Substitutions in an antibody Fv against an ArsR-type helix-turn-helix protein

The target was an HTH ArsR-type domain-containing protein from Pseudomonadota. The site was a largely helical surface, with adjoining strands and loops, that mixed nonpolar and charged side chains.

Target sequence: MVKKKAAAGKACSMLKTLANEDRLMILCQLVEGEKNVSELEQLLGIRQPTLSQQLSVLREEELVSTKRVGKYIYYKLASREVVQIIGTLFALYCQDENALIVQQKNSSSAGLADTDSNQPDLEKQD

Starting Fv: VH: QVQLVQSGAEVKKPGASVKVSCKAFGYTSPNDAVHWVRQAPGQGLEWVGWIHLLDGETNYAQKFQGRVTMTRDTSISTAYMELSRLRSDDTAVYYCARSTAKTGILAIWGQGTMVTVSS VL: DIQMTQSPSSVSASVGDRVTIACRASESIDFRLNWYQQRPGKAPQLLIYAAIILKSGVPSRFSGSGSGTDFTLTINSLQPEDFATYYCQQADSEPFTFGGGTKLEIK

A model of the two together, with the target as the first chain:
Amino acid sequence: MVKKKAAAGKACSMLKTLANEDRLMILCQLVEGEKNVSELEQLLGIRQPTLSQQLSVLREEELVSTKRVGKYIYYKLASREVVQIIGTLFALYCQDENALIVQQKNSSSAGLADTDSNQPDLEKQD
Amino acid sequence: QVQLVQSGAEVKKPGASVKVSCKAFGYTSPNDAVHWVRQAPGQGLEWVGWIHLLDGETNYAQKFQGRVTMTRDTSISTAYMELSRLRSDDTAVYYCARSTAKTGILAIWGQGTMVTVSS
Amino acid sequence: DIQMTQSPSSVSASVGDRVTIACRASESIDFRLNWYQQRPGKAPQLLIYAAIILKSGVPSRFSGSGSGTDFTLTINSLQPEDFATYYCQQADSEPFTFGGGTKLEIK
Repeated sequence: MVKKKAAAGKACSMLKTLANEDRLMILCQLVEGEKNVSELEQLLGIRQPTLSQQLSVLREEELVSTKRVGKYIYYKLASREVVQIIGTLFALYCQDENALIVQQKNSSSAGLADTDSNQPDLEKQD
Repeated sequence: QVQLVQSGAEVKKPGASVKVSCKAFGYTSPNDAVHWVRQAPGQGLEWVGWIHLLDGETNYAQKFQGRVTMTRDTSISTAYMELSRLRSDDTAVYYCARSTAKTGILAIWGQGTMVTVSS
Repeated sequence: DIQMTQSPSSVSASVGDRVTIACRASESIDFRLNWYQQRPGKAPQLLIYAAIILKSGVPSRFSGSGSGTDFTLTINSLQPEDFATYYCQQADSEPFTFGGGTKLEIK
């Protein structure tokens, strides 16, 4: 009983943190590897100060960590649980072959989040 | 969707240089990186380095520092790797591969370019 | 540089078998491990990234697991097209090093 309540609390806290489109998109980009603020801004089109605000939330919730490389700060994922959740969301929403209108931008390797389609892809094949 | 097409096979003598091209067809992001990976006959994969297409920044494995130069011409969607002072142990297939940003996730690969270095 | 050790170097198996390939990093790379398939005479192709995420179009019989330093690629119910060489590769920091490869041969 007590262990189930504690686990539900942790899961709920994580889901509340993930319930934001900008934060989800940031986490999706960081699955592919660490990025600095400039790279995230270019890839996602999220402008300042919003991008920095969302990164602060993710860092406070320990979903990302930082390291300094020269004068730049790089963000990296710090939660294996987030990777698994993001992987599930990709399988459910983002890897539909029928979303070909969004060329490179729709793939997990795409550098641009700027698309003509708002609908996530759901037909992920193994 | 994106396809990478590399230049043809090359035969070189020791001490020469080789320049391999990698042209992208289809939509690509300027924030991608192009990586070069080589494979000697019968052997595994060896990462050579990357070039970031937006700003031309490069990162080379220490083994190749001083002998490799990576460049790109964004107007024709082409990346290049030049390897100088060739030796026989540089004989390999050289692949280009493409990642989102400066990451190590090599999602799209060219067909490979055989470079043979023989006396 | 992070060394990647792959085992076994080769394995012989039949269609329908389950095969497991191991990969170990010399230091923690968290989940930043990729798996590639290379068919004879062909370029490598990405199968799995972030240790567990299948690239689009990769069959569900492939799965990845592990974190930190120890990782596993599993192929359930081998198909004829799965006989190839498999490489792990760390994507935590440059140089992005590869394992030595595992050749999967038909028995």

All structures and outcomes described here were computed, and none was measured. Numbering is sequential along each chain and follows no antibody scheme. Binder residues are marked VH or VL, and each step was compared with the template, meaning the best design up to that point.

Step 1 made the substitution VL Leu54Tyr in CDR-L2, where the leucine only grazed target Gln95. With the template as the baseline, predicted affinity stayed about level. The tyrosine lay against target Phe90, but the pose shifted and VH Ala101 lost its contact with target Lys35, so gain and loss may have cancelled. The leucine was kept.

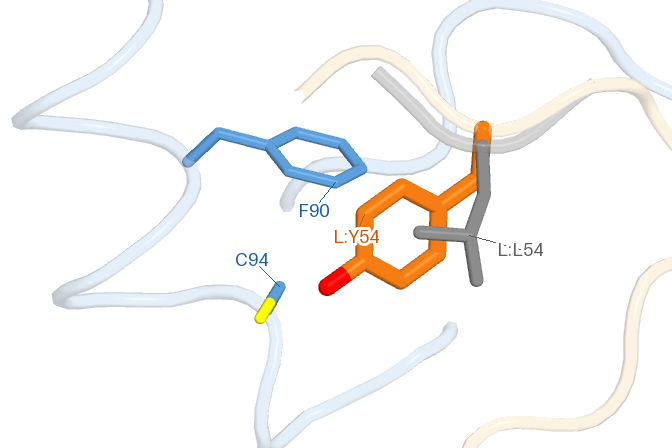
VL Leu54Tyr near target Phe90 and Cys94, with the template laid onto the new pose, the old side chain in gray, the new one in orange and target residues in blue. The close-ups each come from a single predicted structure, whose polar contacts are dashed; the text goes by what most predictions agree on, which may be fewer bonds.

Step 2 tested VL Tyr49Ala, at a framework position whose ring rested on target Val31. The substitution pushed predicted binding downward and was set aside. The variant could not be placed reliably on the target, but a methyl group probably left bare a nonpolar surface that the ring had covered.

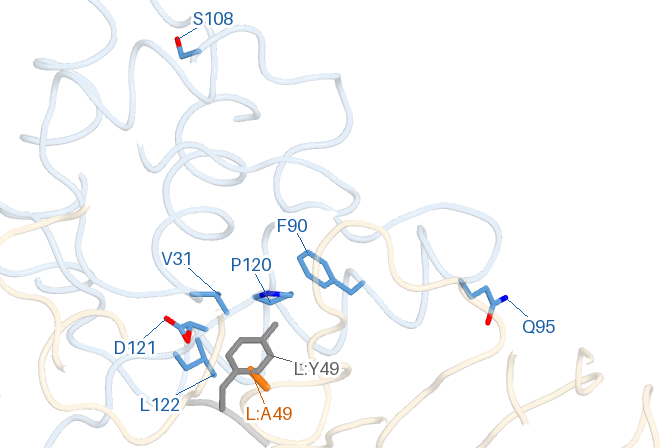
VL Tyr49Ala, with target residues including Val31, Phe90 and Gln95.

Step 3 introduced VH Thr100Tyr in CDR-H3, where the threonine sat against target Leu43. The variant showed poorer predicted binding, and the template stood. No dependable pose emerged to show new contacts. A space that suited a short, branched side chain may have been too small for an aromatic ring.

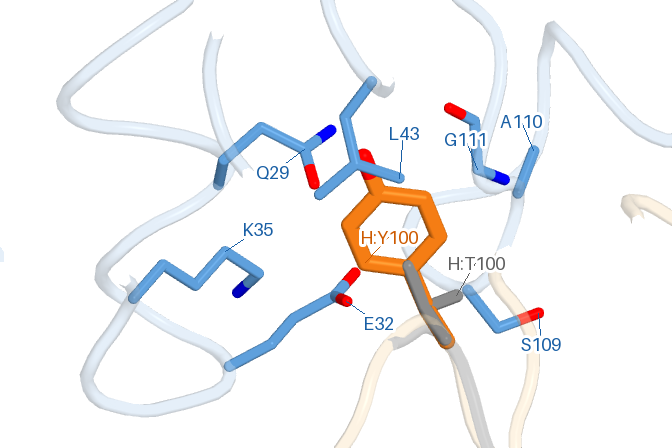
VH Thr100Tyr laid onto the template's pose, with target residues including Gln29, Glu32, Lys35 and Leu43.

In step 4 the change was VL Ile53Gln, at a CDR-L2 residue that touched target Val31, Gly87 and Phe90. The predicted outcome for binding was a decline, so the isoleucine stayed. The variant's placement was uncertain. A polar amide would likely fit this hydrophobic patch poorly, because it must shed water and would find few hydrogen-bond partners in return.

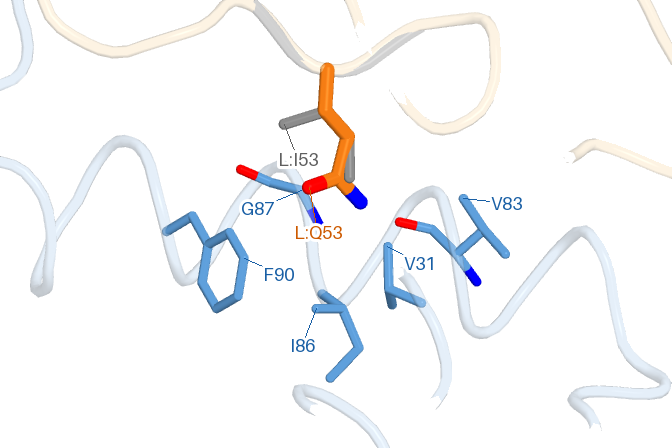
VL Ile53Gln laid onto the template's pose, with target Val31, Val83, Ile86, Gly87 and Phe90.

Step 5, VL Tyr49Lys, again replaced the framework tyrosine that lay on target Val31. The mutant was predicted to be affinity-reducing and was dropped. It too lacked a trustworthy pose. Since neither a small nonpolar residue nor a long charged one could stand in for tyrosine, the broad ring was probably the useful feature.

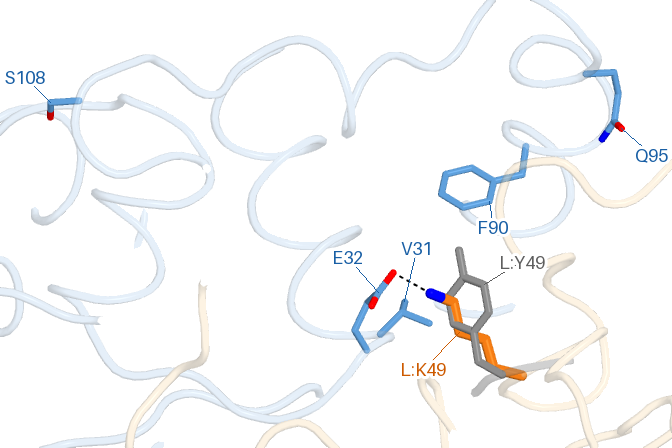
VL Tyr49Lys, with target residues including Val31, Glu32 and Phe90.

Step 6 made VH Asn31Val in CDR-H1, where the asparagine had only faint contact with target Glu39, Gln42 and Leu43. Grafting it onto the template improved the modelled grip, and the variant became the new template. The valine packed against all three residues, plausibly because its branched hydrocarbon suited the leucine and the methylene groups of the other two. The pose also shifted, adding hydrogen bonds from VH His52 to target Glu39 and from VH Thr103 to the backbone of target Glu32.

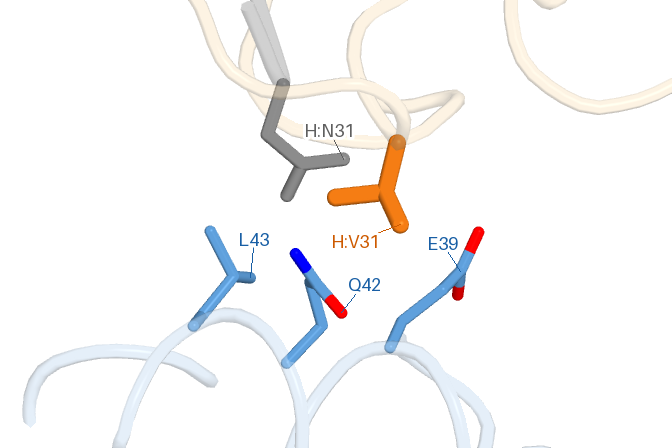
VH Asn31Val, with target Glu39, Gln42 and Leu43.

Step 7 tested VL Lys55Gln, at a CDR-L2 lysine that brushed target Gln95. Predicted affinity remained near the baseline, and the template was retained. The glutamine made no persistent contact, which suggested a peripheral position. Both hydrogen bonds gained in step 6 disappeared as the pose moved, hinting that they had mattered less than the valine's packing.

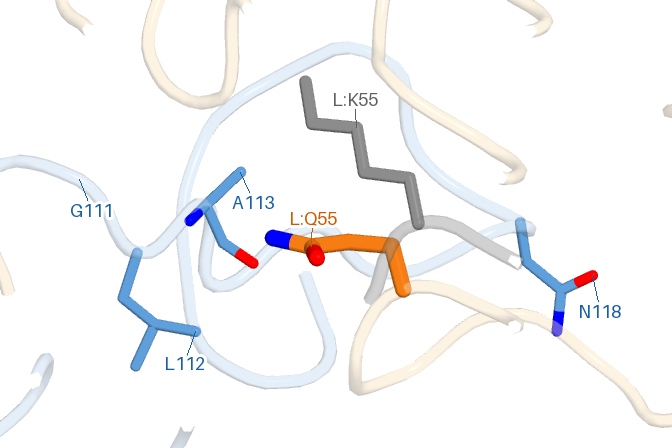
VL Lys55Gln, with target Gly111, Leu112, Ala113 and Asn118.

Step 8, VH Ile105Val, removed one carbon from a CDR-H3 side chain that lay against target Glu32. It pushed predicted binding sharply upward and was carried into the template. The valine still touched target Glu32. In the shifted pose, VH Lys102 formed a salt bridge with target Glu39 and VL Tyr49 reached target Glu32, while VH Thr103 lost its hydrogen bond to the target backbone. The smaller side chain may have let its neighbours settle more favorably, although the contacts did not fully explain so large a gain.

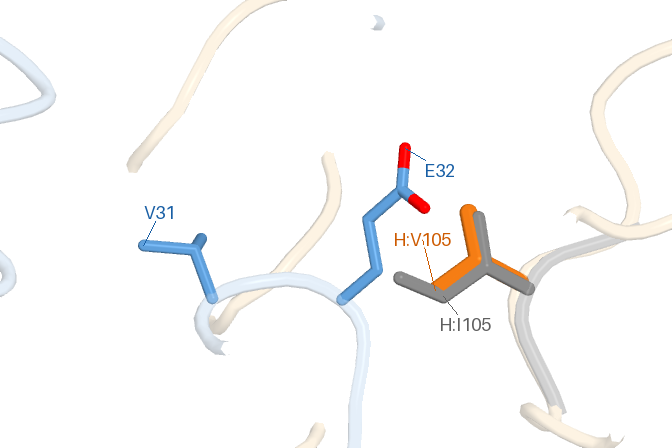
VH Ile105Val, with target Val31 and Glu32.

Step 9 introduced VH His52Tyr in CDR-H2, where the histidine was hydrogen-bonded to target Glu39. The variant showed better predicted binding and became the template. The tyrosine kept a hydrogen bond to that glutamate and also packed against it, so the larger ring probably added useful surface. The gain came despite a pose shift and the loss of the salt bridge from VH Lys102.

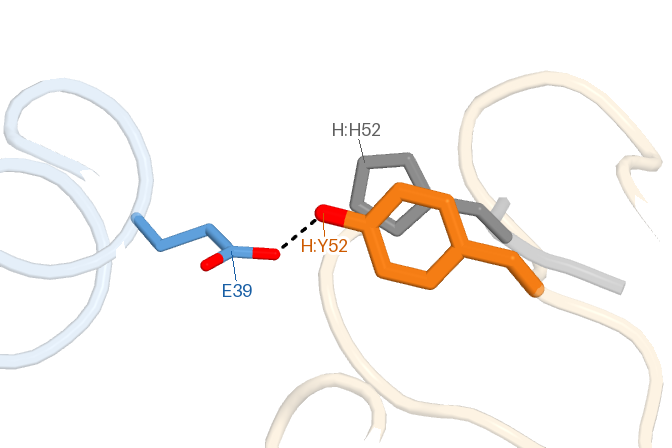
VH His52Tyr, with target Glu39.

In step 10 the change was VH Val31Phe, replacing the valine that contacted target Glu39, Gln42 and Leu43. The computed outcome for binding was a decline, and the valine was kept. The phenylalanine packed only against target Gln42, which VH Pro30 ceased to contact as the pose moved. Taken with step 6, this suggested a need for a side chain that was both nonpolar and compact.

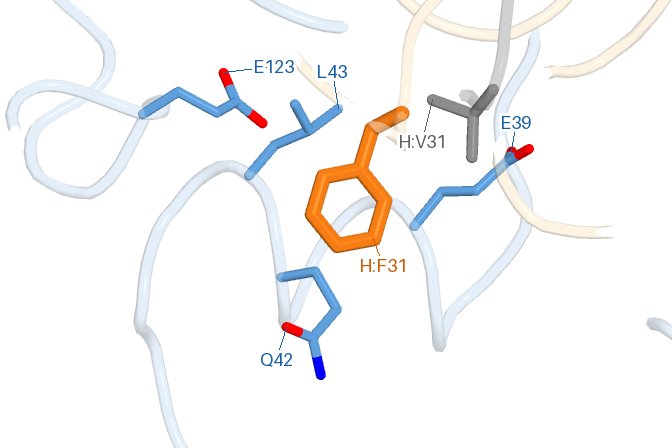
VH Val31Phe, with target Glu39, Gln42, Leu43 and Glu123.

Step 11 tested VH Thr103Ser in CDR-H3, where the threonine rested on target Glu32 and Gly33. The prediction classed the mutant as roughly affinity-neutral, leaving the template unchanged. The pose shifted and the serine only skimmed those residues, so the threonine's methyl group apparently contributed little.

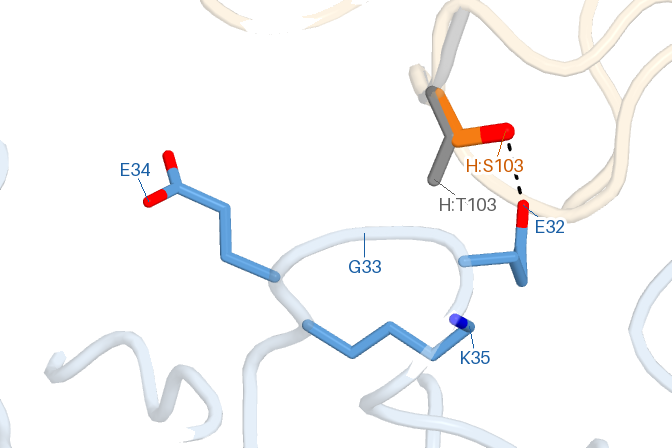
VH Thr103Ser, with target Glu32, Gly33, Glu34 and Lys35.

Step 12 made VH Tyr27Phe, at a CDR-H1 position with no lasting target contact. Grafting it onto the template left the modelled grip essentially unchanged, and it was not adopted. The phenylalanine had no stable contact either, so the missing hydroxyl presumably had little role at the interface.

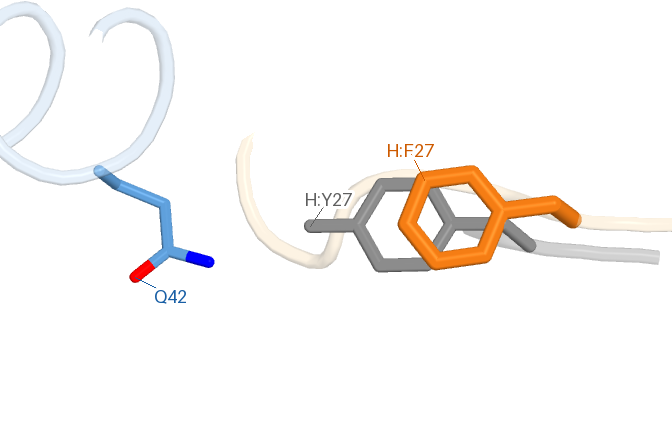
VH Tyr27Phe, with target Gln42.

Step 13 introduced VH Pro30Thr in CDR-H1, where the proline leaned on target Gln42. Relative to the template, predicted affinity held about steady, and the proline stayed. In a shifted pose the threonine hydrogen-bonded to the same glutamine. One interaction seemed to have replaced another of similar worth, as can happen when a new hydrogen bond competes with water.

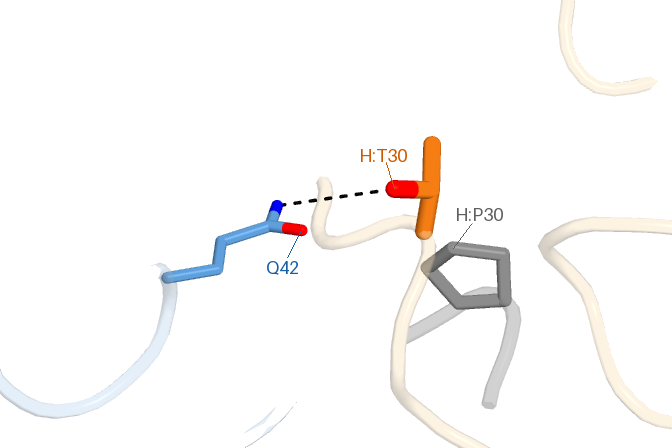
VH Pro30Thr, with target Gln42.

Step 14, VH Ser29Thr, altered a CDR-H1 serine that lightly touched target Gln42 and Leu43. It moved predicted binding in neither direction to any real extent and was not carried forward. The pose changed and the threonine met target Asp116, outside the main site, a contact that apparently brought no net benefit.

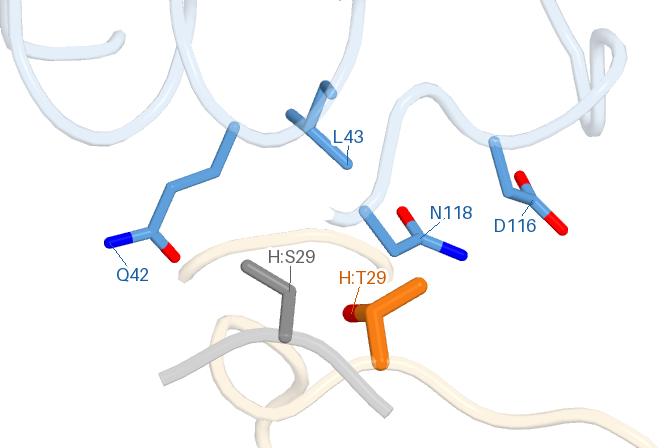
VH Ser29Thr, with target Gln42, Leu43, Asp116 and Asn118.

Step 15 tested VL Phe31Ser in CDR-L1, where the ring covered target Leu77 and Val83. The variant showed poorer predicted binding and was set aside. The serine retained only the contact with target Val83. As the pose shifted, target Arg80 also lost a salt bridge with VL Asp30 and a hydrogen bond with VL Ser67. The ring probably both buried hydrophobic surface and helped hold these polar partners in place.

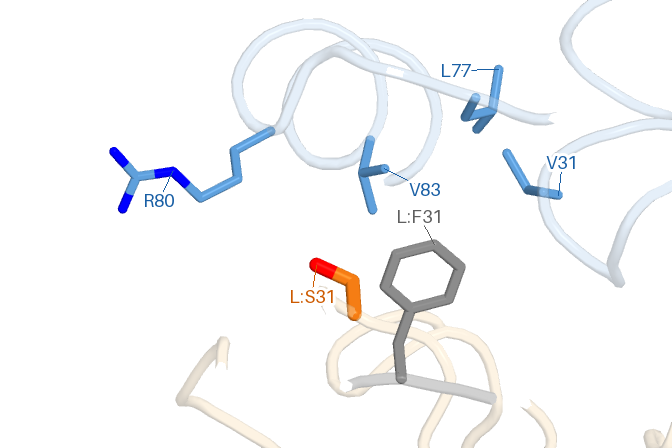
VL Phe31Ser, with target Val31, Leu77, Arg80 and Val83.

In step 16 the change was VH Lys102Val, at a CDR-H3 lysine that by then made only glancing contact with target Tyr74. The predicted result for binding was a decline, so the lysine remained. The pose moved and the valine found no steady partner. The contacts did not explain the loss, though removing positive charge near an acidic surface or altering the loop's shape might have contributed.

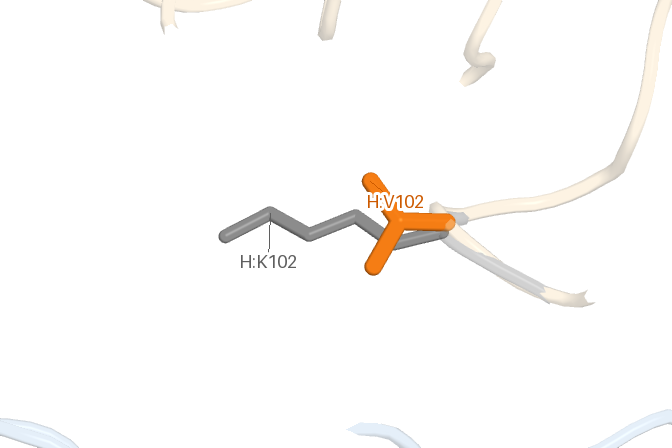
VH Lys102Val, with the template laid onto the new pose and no target residue close enough to be drawn.

Step 17 made VH Ser29Leu, at the serine that grazed target Gln42 and Leu43. The mutant was predicted to be about affinity-neutral, and the template stood. In a shifted pose the leucine scarcely reached target Leu43, and VH Pro30 lost its packing against target Gln42. Serine, threonine and leucine thus ranked alike, as might be expected at a tolerant edge of the interface.

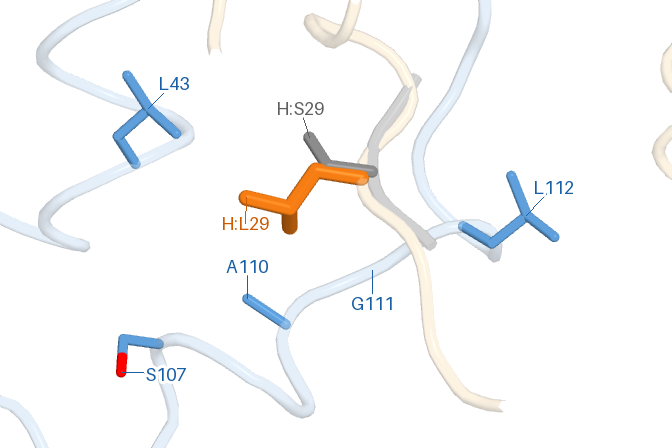
VH Ser29Leu, with the template laid onto the new pose and target residues including Leu43, Ala110 and Leu112.

The best design overall was the template from step 9, which carried VH Asn31Val, VH Ile105Val and VH His52Tyr. It ranked far above the starting Fv in predicted binding, and its interface was modelled with confidence.

Final Fv: VH: QVQLVQSGAEVKKPGASVKVSCKAFGYTSPVDAVHWVRQAPGQGLEWVGWIYLLDGETNYAQKFQGRVTMTRDTSISTAYMELSRLRSDDTAVYYCARSTAKTGVLAIWGQGTMVTVSS VL: DIQMTQSPSSVSASVGDRVTIACRASESIDFRLNWYQQRPGKAPQLLIYAAIILKSGVPSRFSGSGSGTDFTLTINSLQPEDFATYYCQQADSEPFTFGGGTKLEIK

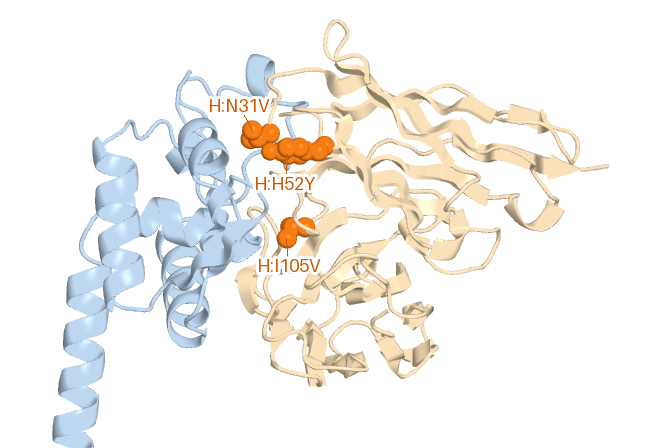
The whole final complex, with the target in pale blue, the binder in pale orange and the side chains that differ from the start as orange spheres.

On the VL side, the predictions favored substantial hydrophobic side chains over the target's nonpolar surface. These were VL Phe31 on target Leu77 and Val83, VL Tyr49 on target Val31 and Glu32, and VL Ile53 on target Val31, Gly87 and Phe90. VL Ile52 extended the packing to target Val83 and Gln84, while VL Asp30 and VL Ser67 engaged target Arg80, although these three binder positions were not varied.

On the VH side, the predictions favored a close fit over bulk. Compact, branched residues were preferred in VH Val31, against target Glu39, Gln42 and Leu43, in VH Thr100, against target Lys35 and Leu43, and especially in VH Val105, against target Glu32. A larger ring did suit VH position 52, where tyrosine both packed against and hydrogen-bonded to target Glu39. Lysine was preferred to valine at VH position 102 for reasons that remained unclear.

VH positions 27, 29, 30 and 103 and VL positions 54 and 55 tolerated the substitutions tried without benefiting from them. The changes to avoid, according to the predictions, were small or polar replacements at VL positions 31, 49 and 53, aromatic bulk at VH positions 31 and 100, and valine in place of VH Lys102.